# Fitting a helical minibinder to an Achromobacter transcriptional regulator

How do you cover an oily protein surface that has charges scattered through it? This site on an Achromobacter transcriptional regulator mixes leucines and aromatic rings with arginines, acidic side chains and an exposed loop backbone. Burying the hydrocarbon is favorable, but each polar group that loses its water needs a new partner.

The target sequence: MIENDIFKALADPTRRAIFEKLAPGGMNASALRVGMDISQSAMSQHLAVLRKAGLVREERQGRFVNYEVDPDGLALIAGWLSKYRAYWPARVDALKALLKDMDQ

The starting binder, with 64 residues and three helices: QSPLEDEISEIQLSLVKVLLRFPSPETRRRAKEFARKVVEIEESGEEIDDEELNRELVEILAAQ

Predicted structure:
């Protein structure tokens, strides 16, 4: 069931982009929309889906809300990645490129 | 590769990207170890029990 929630949450390319943008640190919805061609209501819906999947959490500061990758979601991510090993052959070159960029 | 398999592969890549850029140095190190292990296994061509592989990968990621 956890695996289905992550698939549903990240099947959308826009939600993948949002999730990736949050990786280094939290930001509010307006900041997330910078460089993305989506409405405020669409962003709100995407964030709700990511939050319900356990991948993103809200941090309220008065009337303002920041969004960040939910640390509890790391265990969900680990489980999902381990289960879908059969699909990794298609991404080996992409993984190698990511590793090379990090070691620079 | 089918559209579903492509979608699963895109999700896998996004998840690894997030882990590799996470603020915690421990998380980034473990994600790098995971990605390296996947590449090593796929390039070696060696047969490995799927349950053993899954256990090793989970241990790498879950040790956070």
């Amino acid at each position: 069931m956890i695996e289905n929630d992550i698939f549903k949450a990240l099947a959308d390319p826009t939600r993948r982009a949002i999730f990736e943008k949050l990786a280094p640190g939290g930001m509010n919805a307006s900041a997330l929309r910078v460089g993305m061609d989506i409405s405020q209501s669409a962003m709100s819906q995407h964030l709700a889906v990511l939050r319900k999947a356990g991948l993103v959490r809200e941090e309220r500061q008065g009337r303002f809300v920041n969004y960040e990758v939910d640390p509890d979601g790391l265990a969900l991510i680990a489980g999902w990645l381990s289960k879908y090993r059969a699909y990794w052959p298609a991404r080996v070159d992409a993984l190698k490129a990511l590793l090379k960029d990090m070691d620079q | 590769q089918s559209p579903l398999e492509d979608e699963i592969s895109e999700i896998q890549l996004s998840l690894v990207k997030v882990l590799l850029r996470f603020p915690s140095p421990e998380t980034r190190r473990r994600a790098k170890e995971f990605a390296r292990k996947v590449v090593e296994i796929e390039e070696s061509g060696e047969e490995i029990d799927d349950e053993e592989l899954n256990r090793e990968l989970v241990e790498i990621l879950a040790a956070q």

Each mutant is built from, and compared with, the best design so far, called the parent sequence. Every structure and every effect on binding here is a computer prediction, with nothing measured.

## 1. Val18Ser/Pro23Val/Glu42Gln

In the binder's first helix, Val18 rests against target Phe19, Glu20 and Ala23. Loop residue Pro23 meets target Pro24, and Glu42 in the second helix touches target Pro89 and Val92.

Predicted affinity falls sharply, and no reliable bound arrangement emerges. Losing valine's nonpolar cover over target Phe19 is a plausible cause, though the replacements cannot be separated.

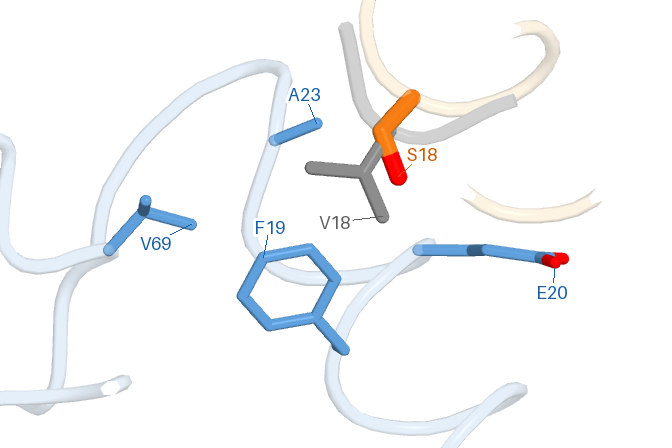
Val18Ser near target Phe19, Glu20 and Ala23, with the old side chain gray, the new one orange and target residues blue. The close-ups each come from a single predicted structure, whose polar contacts are dashed; only those that persist from model to model count as bonds in the text.

## 2. Leu15Ser/Pro23Ile/Lys32Phe

Leu15, in the first helix, nestles among target Leu10, Phe19, Ile77, Trp80 and Leu81. Pro23 touches target Pro24, while second-helix Lys32 lies along target Leu99 and Met102 and pairs with Asp103.

The modelled interface deteriorates severely, leaving the binder's position uncertain. Serine probably cannot fill leucine's hydrophobic seat, and phenylalanine cannot keep lysine's salt bridge.

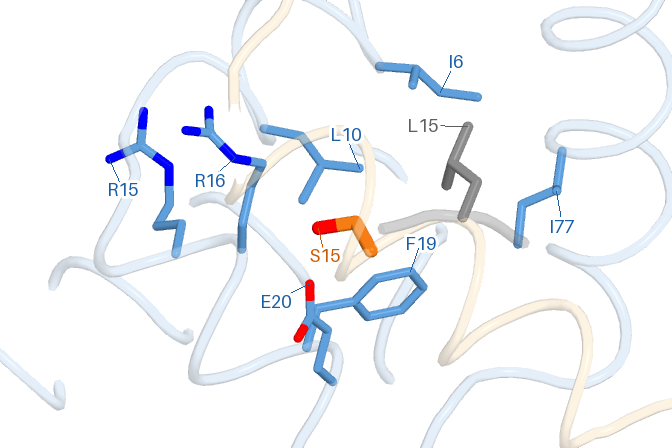
Leu15Ser, overlaid on the parent's pose, near target Leu10, Phe19 and Ile77.

## 3. Glu10Tyr/Leu61Asn

Glu10 in the first helix forms a salt bridge with target Arg91. Leu61 in the third leans on target Ala78 and Leu81.

This pair is expected to reduce affinity greatly, and it yields no convincing complex. A polar amide facing nonpolar side chains may be costly, as may the lost charge pair.

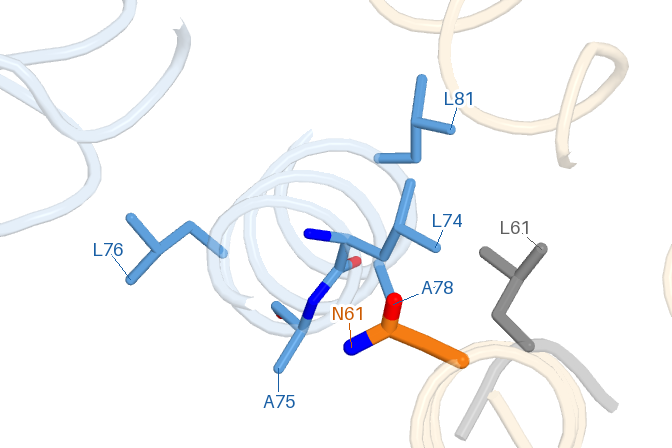
Leu61Asn, overlaid on the parent's pose, near target Leu74, Ala78 and Leu81.

## 4. Glu42Asp/Asp50Ser

Glu42 sits against target Pro89 and Val92, and Asp50 in the third helix pairs with target Arg85.

Predicted affinity rises, and this mutant becomes the parent sequence. Asp42 still touches target Val92, while Ser50 hydrogen-bonds to the backbone of target Ala86 and Trp88. A small hydroxyl may suit this loop better than a carboxylate, although either replacement could contribute. Elsewhere, binder Asp6 gains a backbone hydrogen bond with target Arg91, and binder Leu57 reaches target Leu81.

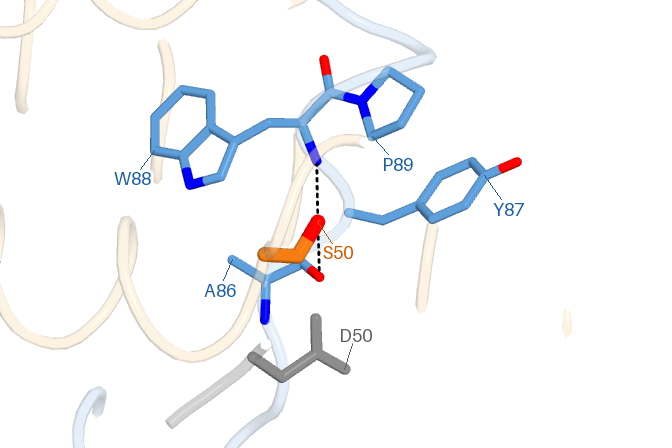
Asp50Ser beside target Ala86 and Trp88, with the old binder overlaid on the new pose.

## 5. Glu10Ile/Arg21Glu/Leu57Phe

Glu10 pairs with target Arg91, and Arg21 ends the first helix beside target Pro24. In the third helix, Leu57 contacts target Leu81 and Trp88.

Predicted affinity is essentially unchanged, so the parent sequence stays. Ile10 meets target Arg16, Glu21 only grazes target Ala23 and Pro24, and Phe57 keeps leucine's partners. Position 57 apparently accepts another hydrophobic residue, and the salt bridge at 10 seems dispensable, unless gains and losses cancel.

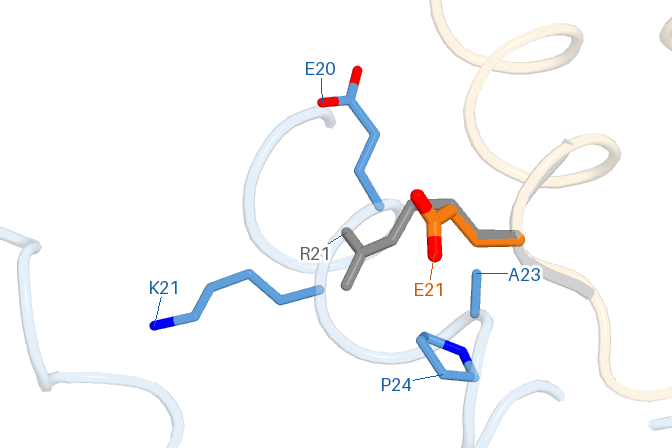
Arg21Glu near target Ala23 and Pro24.

## 6. Asn54Asp/Leu57Arg

Asn54, in the third helix, hydrogen-bonds to the backbone of target Leu81 and Tyr84. One turn along, Leu57 covers target Leu81 and Trp88.

Here predicted affinity falls steeply. Asp54 merely brushes target Ser82, and Arg57 shifts to target Ala78. Aspartate lacks asparagine's side-chain hydrogen-bond donor, and arginine brings charge to an oily patch, so both are plausible liabilities.

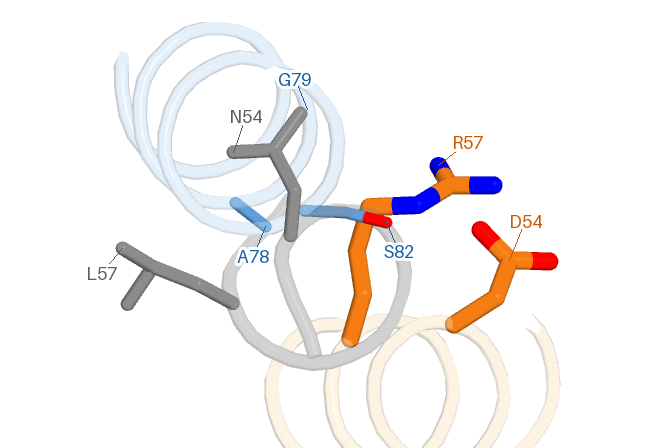
Leu57Arg and Asn54Asp near target Ala78 and Ser82, with the old binder overlaid on the new pose.

## 7. Ser14Phe/Asp42Met/Leu57Asp

Ser14 in the first helix touches target Arg16 and hydrogen-bonds to target Glu20. Asp42 meets target Val92, and Leu57 lies against target Leu81 and Trp88.

The modelled interface deteriorates badly. Phe14 adds target Phe19 but loses the hydrogen bond, Met42 adds target Trp88 and Pro89, and Asp57 forms a salt bridge with target Arg85. These new contacts may not repay the loss of leucine's hydrophobic packing.

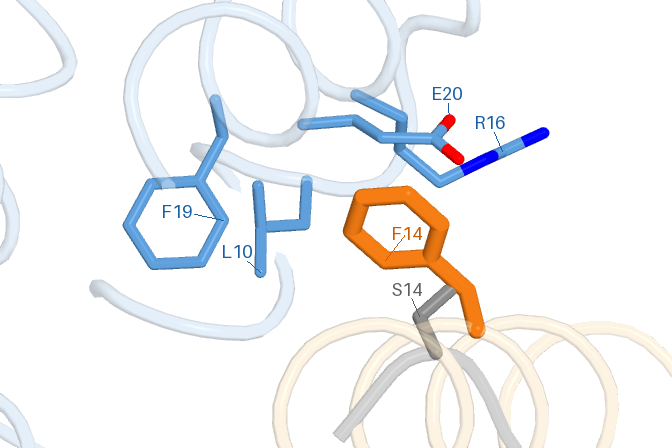
Ser14Phe beside target Arg16, Phe19 and Glu20.

## 8. Lys17Arg/Arg21Phe/Leu57Asp

First-helix Lys17 spans target Glu20 and Leu98, Arg21 touches target Pro24, and Leu57 contacts target Leu81 and Trp88.

A large fall in predicted affinity follows. Arg17 gains a salt bridge to target Glu20 and Phe21 moves to target Leu98, but Asp57 finds no lasting partner. Heavy losses now repeatedly accompany a charge at 57, suggesting that it needs to stay nonpolar.

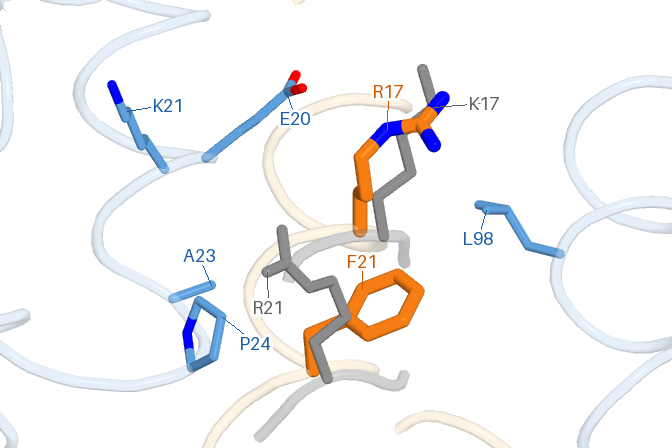
Lys17Arg and Arg21Phe near target Glu20, Pro24 and Leu98.

## 9. Glu7Leu/Gln12Ala/Leu20Ala

All three positions lie in the first helix. Glu7 faces target Phe7 and Ala11; Gln12 contacts target Leu81, Ala86 and Trp88; Leu20 meets target Leu98 and Met102.

The modelled interface improves, and these replacements enter the parent sequence. Leu7 and Ala20 keep their predecessors' partners, while Ala12 touches only target Trp88. Leucine probably matches its nonpolar neighbors better than glutamate did. A smaller residue at 12 may also let the helix settle against the loop, since binder Ile8 and Ser9 now reach target Ala86.

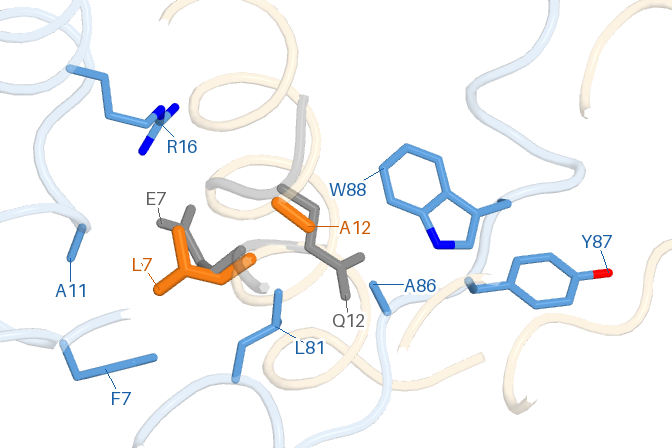
Glu7Leu and Gln12Ala near target Phe7, Ala11 and Trp88.

## 10. Arg21Val/Val38Leu/Gln64Phe

Arg21 now hydrogen-bonds to the backbone of target Glu20 as well as touching Pro24. Second-helix Val38 contacts target Leu95, and terminal Gln64 meets target Leu74.

Together, the replacements are expected to reduce affinity substantially. Val21 touches target Ala23 and Pro24 without the hydrogen bond, Leu38 switches to target Trp88, and Phe64 to target Pro71. Binder Ile8 and Ile11 lose target Trp80 and Phe7 respectively, hinting that the first helix is unsettled.

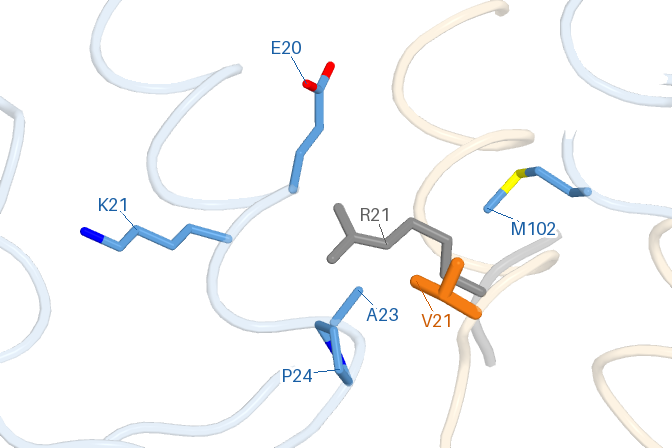
Arg21Val near target Glu20, Ala23 and Pro24.

## 11. Ala12Val/Arg21Tyr/Glu51Ser

Ala12 sits against target Trp88, and Arg21 engages target Glu20 and Pro24. Glu51, in the third helix, scarcely reaches target Arg85.

Predicted affinity falls. Val12 adds target Ala86, Tyr21 touches target Leu98 and hydrogen-bonds to Asp101, and Ser51 hydrogen-bonds to target Arg85. However, binder Glu5, Ile8 and Ser9 lose their recently gained loop contacts, perhaps because the branched valine props the helix away.

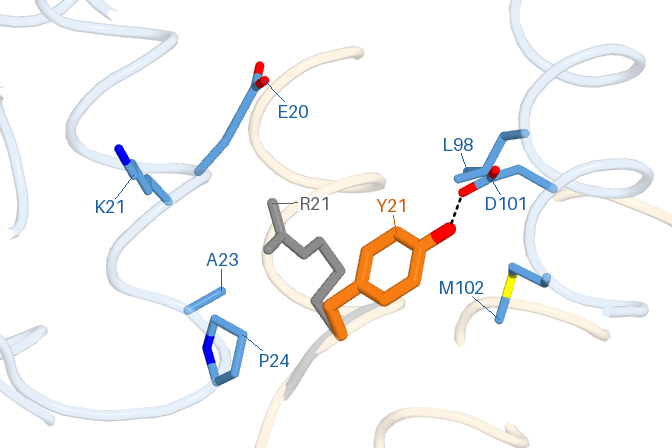
Arg21Tyr near target Pro24, Leu98 and Asp101.

## 12. Ser14Thr/Arg36Glu/Glu51Asp

Ser14 contacts target Arg16 and hydrogen-bonds to target Glu20. Second-helix Arg36 lies along target Leu99, and Glu51 makes only glancing contact with target Arg85.

This combination is expected to enhance affinity and becomes the parent sequence. Thr14 keeps both neighbors without the hydrogen bond, Glu36 still touches target Leu99, and Asp51 forms a salt bridge with target Arg85. The shorter acid may position its charge better, though its share of the gain is not isolated.

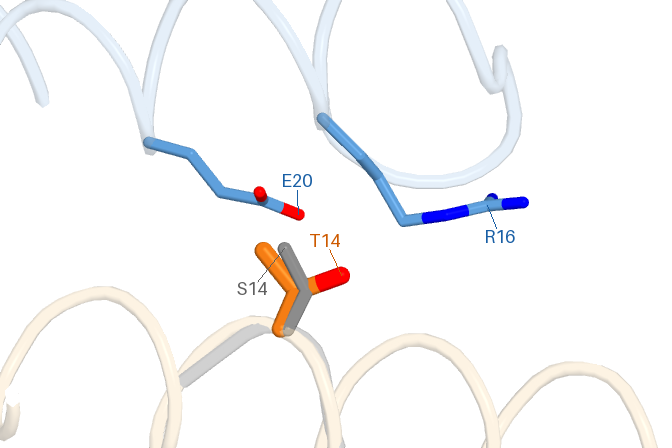
Ser14Thr beside target Arg16 and Glu20.

## 13. Leu7Glu/Ile8Ala

Leu7 covers target Phe7 and Ala11, while its neighbor Ile8 fits against target Trp80, Tyr84 and Ala86.

The modelled interface deteriorates. Glu7 gains a salt bridge with target Arg16 but leaves Ala11, and Ala8 no longer reaches target Ala86. The ion pair seems a poor exchange for the hydrophobic bulk removed.

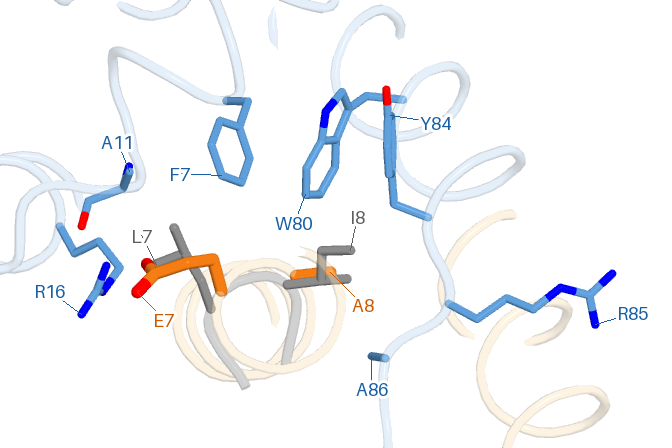
Ile8Ala and Leu7Glu near target Phe7, Arg16, Trp80 and Tyr84.

## 14. Leu4Met/Leu7Glu/Ile8Ala

Early in the first helix, Leu4 touches target Phe7. Leu7 shares that ring, and Ile8 meets target Trp80, Tyr84 and Ala86.

Again, predicted affinity falls. Met4 and Glu7 touch only target Phe7, and Ala8 only target Trp80. Methionine finds no new partner, which may be why it cannot offset the other replacements.

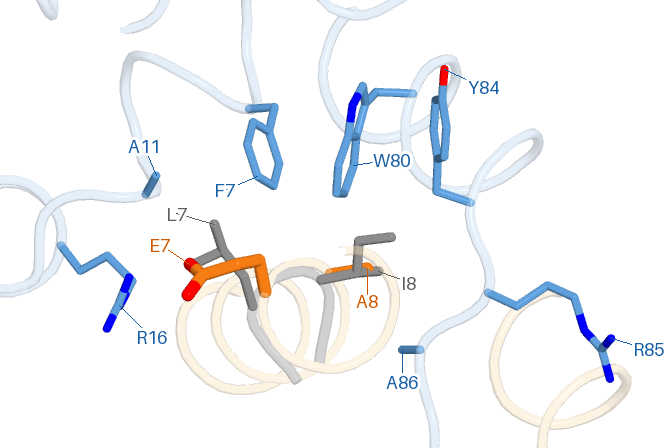
Ile8Ala and Leu7Glu near target Phe7, Ala11, Trp80 and Ala86.

## 15. Leu7Met/Glu43Ile/Ile48Val

Leu7 contacts target Phe7 and Ala11, second-helix Glu43 skims target Lys96, and loop residue Ile48 rests on target Pro89.

The mutant is expected to reduce affinity. Met7 and Val48 retain their partners, Ile43 has no consistent contact, and binder Ile8 loses target Trp80. That loss may matter, but the contacts offer no clear explanation.

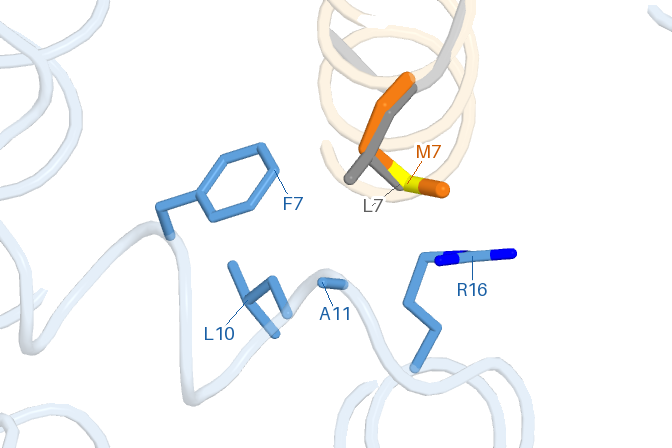
Leu7Met beside target Phe7 and Ala11.

## 16. Ser9Ala/Val16Leu/Glu36Arg

In the first helix, Ser9 touches target Ala86 and Arg91 and hydrogen-bonds to the backbone of target Tyr87, while Val16 contacts target Trp88. Glu36 meets target Leu99.

With these replacements, predicted affinity falls. Ala9 keeps only target Arg91, Leu16 moves to target Leu98, and Arg36 stays on target Leu99. Losing both the hydroxyl and the tryptophan contact probably loosens the hold on the loop.

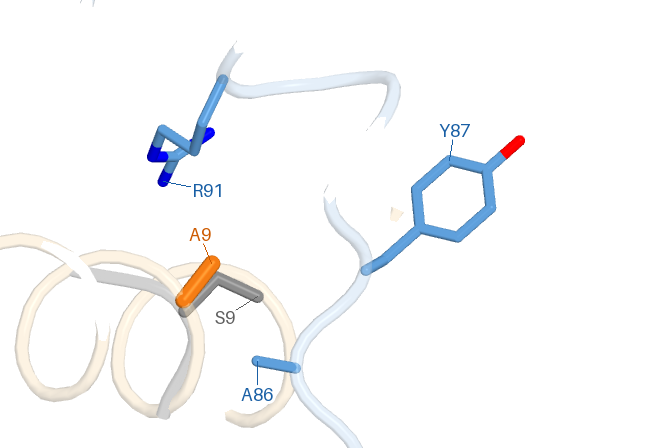
Ser9Ala near target Ala86, Tyr87 and Arg91.

## 17. Leu13Tyr/Arg21Lys/Glu36Ser

First-helix Leu13 lies among target Arg91, Ala94 and Leu95. Arg21 engages target Pro24 and the Glu20 backbone, and Glu36 touches target Leu99.

The modelled interface deteriorates. Tyr13 adds a hydrogen bond to the backbone of target Ala94, Lys21 trades its backbone bond for a salt bridge with target Glu20, and Ser36 hardly reaches target Leu99. The new polar contacts may not repay the cost of shedding water, although the cause is uncertain.

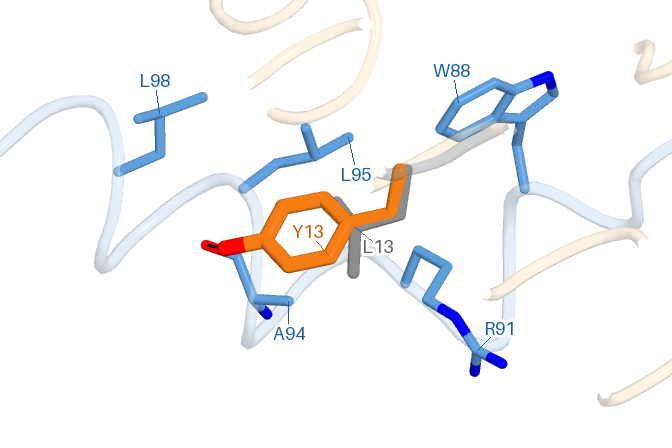
Leu13Tyr near target Arg91, Ala94 and Leu95.

## What this target wants from a binder

The best design is mutant 12, with a confidently modelled interface and predicted affinity far above the start. It carries Glu7Leu/Gln12Ala/Ser14Thr/Leu20Ala/Arg36Glu/Glu42Asp/Asp50Ser/Glu51Asp.

Its sequence: QSPLEDLISEIALTLVKVLARFPSPETRRRAKEFAEKVVEIDESGEEIDSDELNRELVEILAAQ

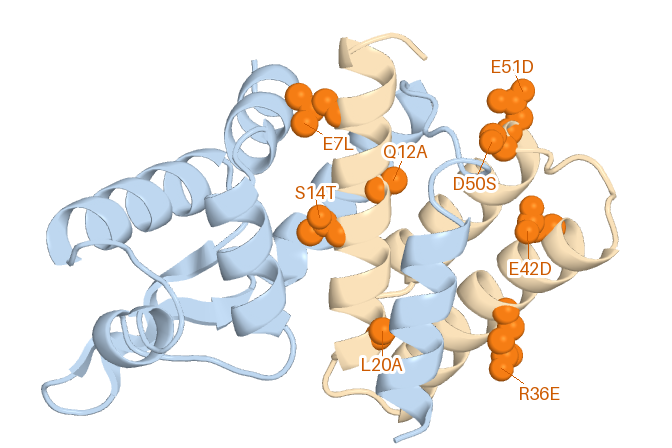
The final complex, with the target pale blue, the binder pale orange and side chains that differ from the start as orange spheres.

Because replacements always come in groups, preferences at single positions are inferences. The predictions favor a hydrophobic first-helix face: Leu7 and Ile11 against target Phe7, Ile8 against target Trp80, Leu15 against target Ile77, and Val18 against target Phe19. They also favor surrounding target Trp88 with nonpolar binder residues, including a small alanine at 12, valine at 16 and a larger hydrophobic side chain at 57. The second helix adds cover over target Leu95 and Leu99.

Along the target's loop, the predictions favor short polar side chains. Binder Ser9, Ser50 and Asn54 hydrogen-bond to its backbone, and Asp51 pairs with target Arg85. They argue against charge at binder position 57, polar replacements at 15, 18 and 61, and giving up hydrophobic bulk at 7 and 8, even in exchange for a new salt bridge.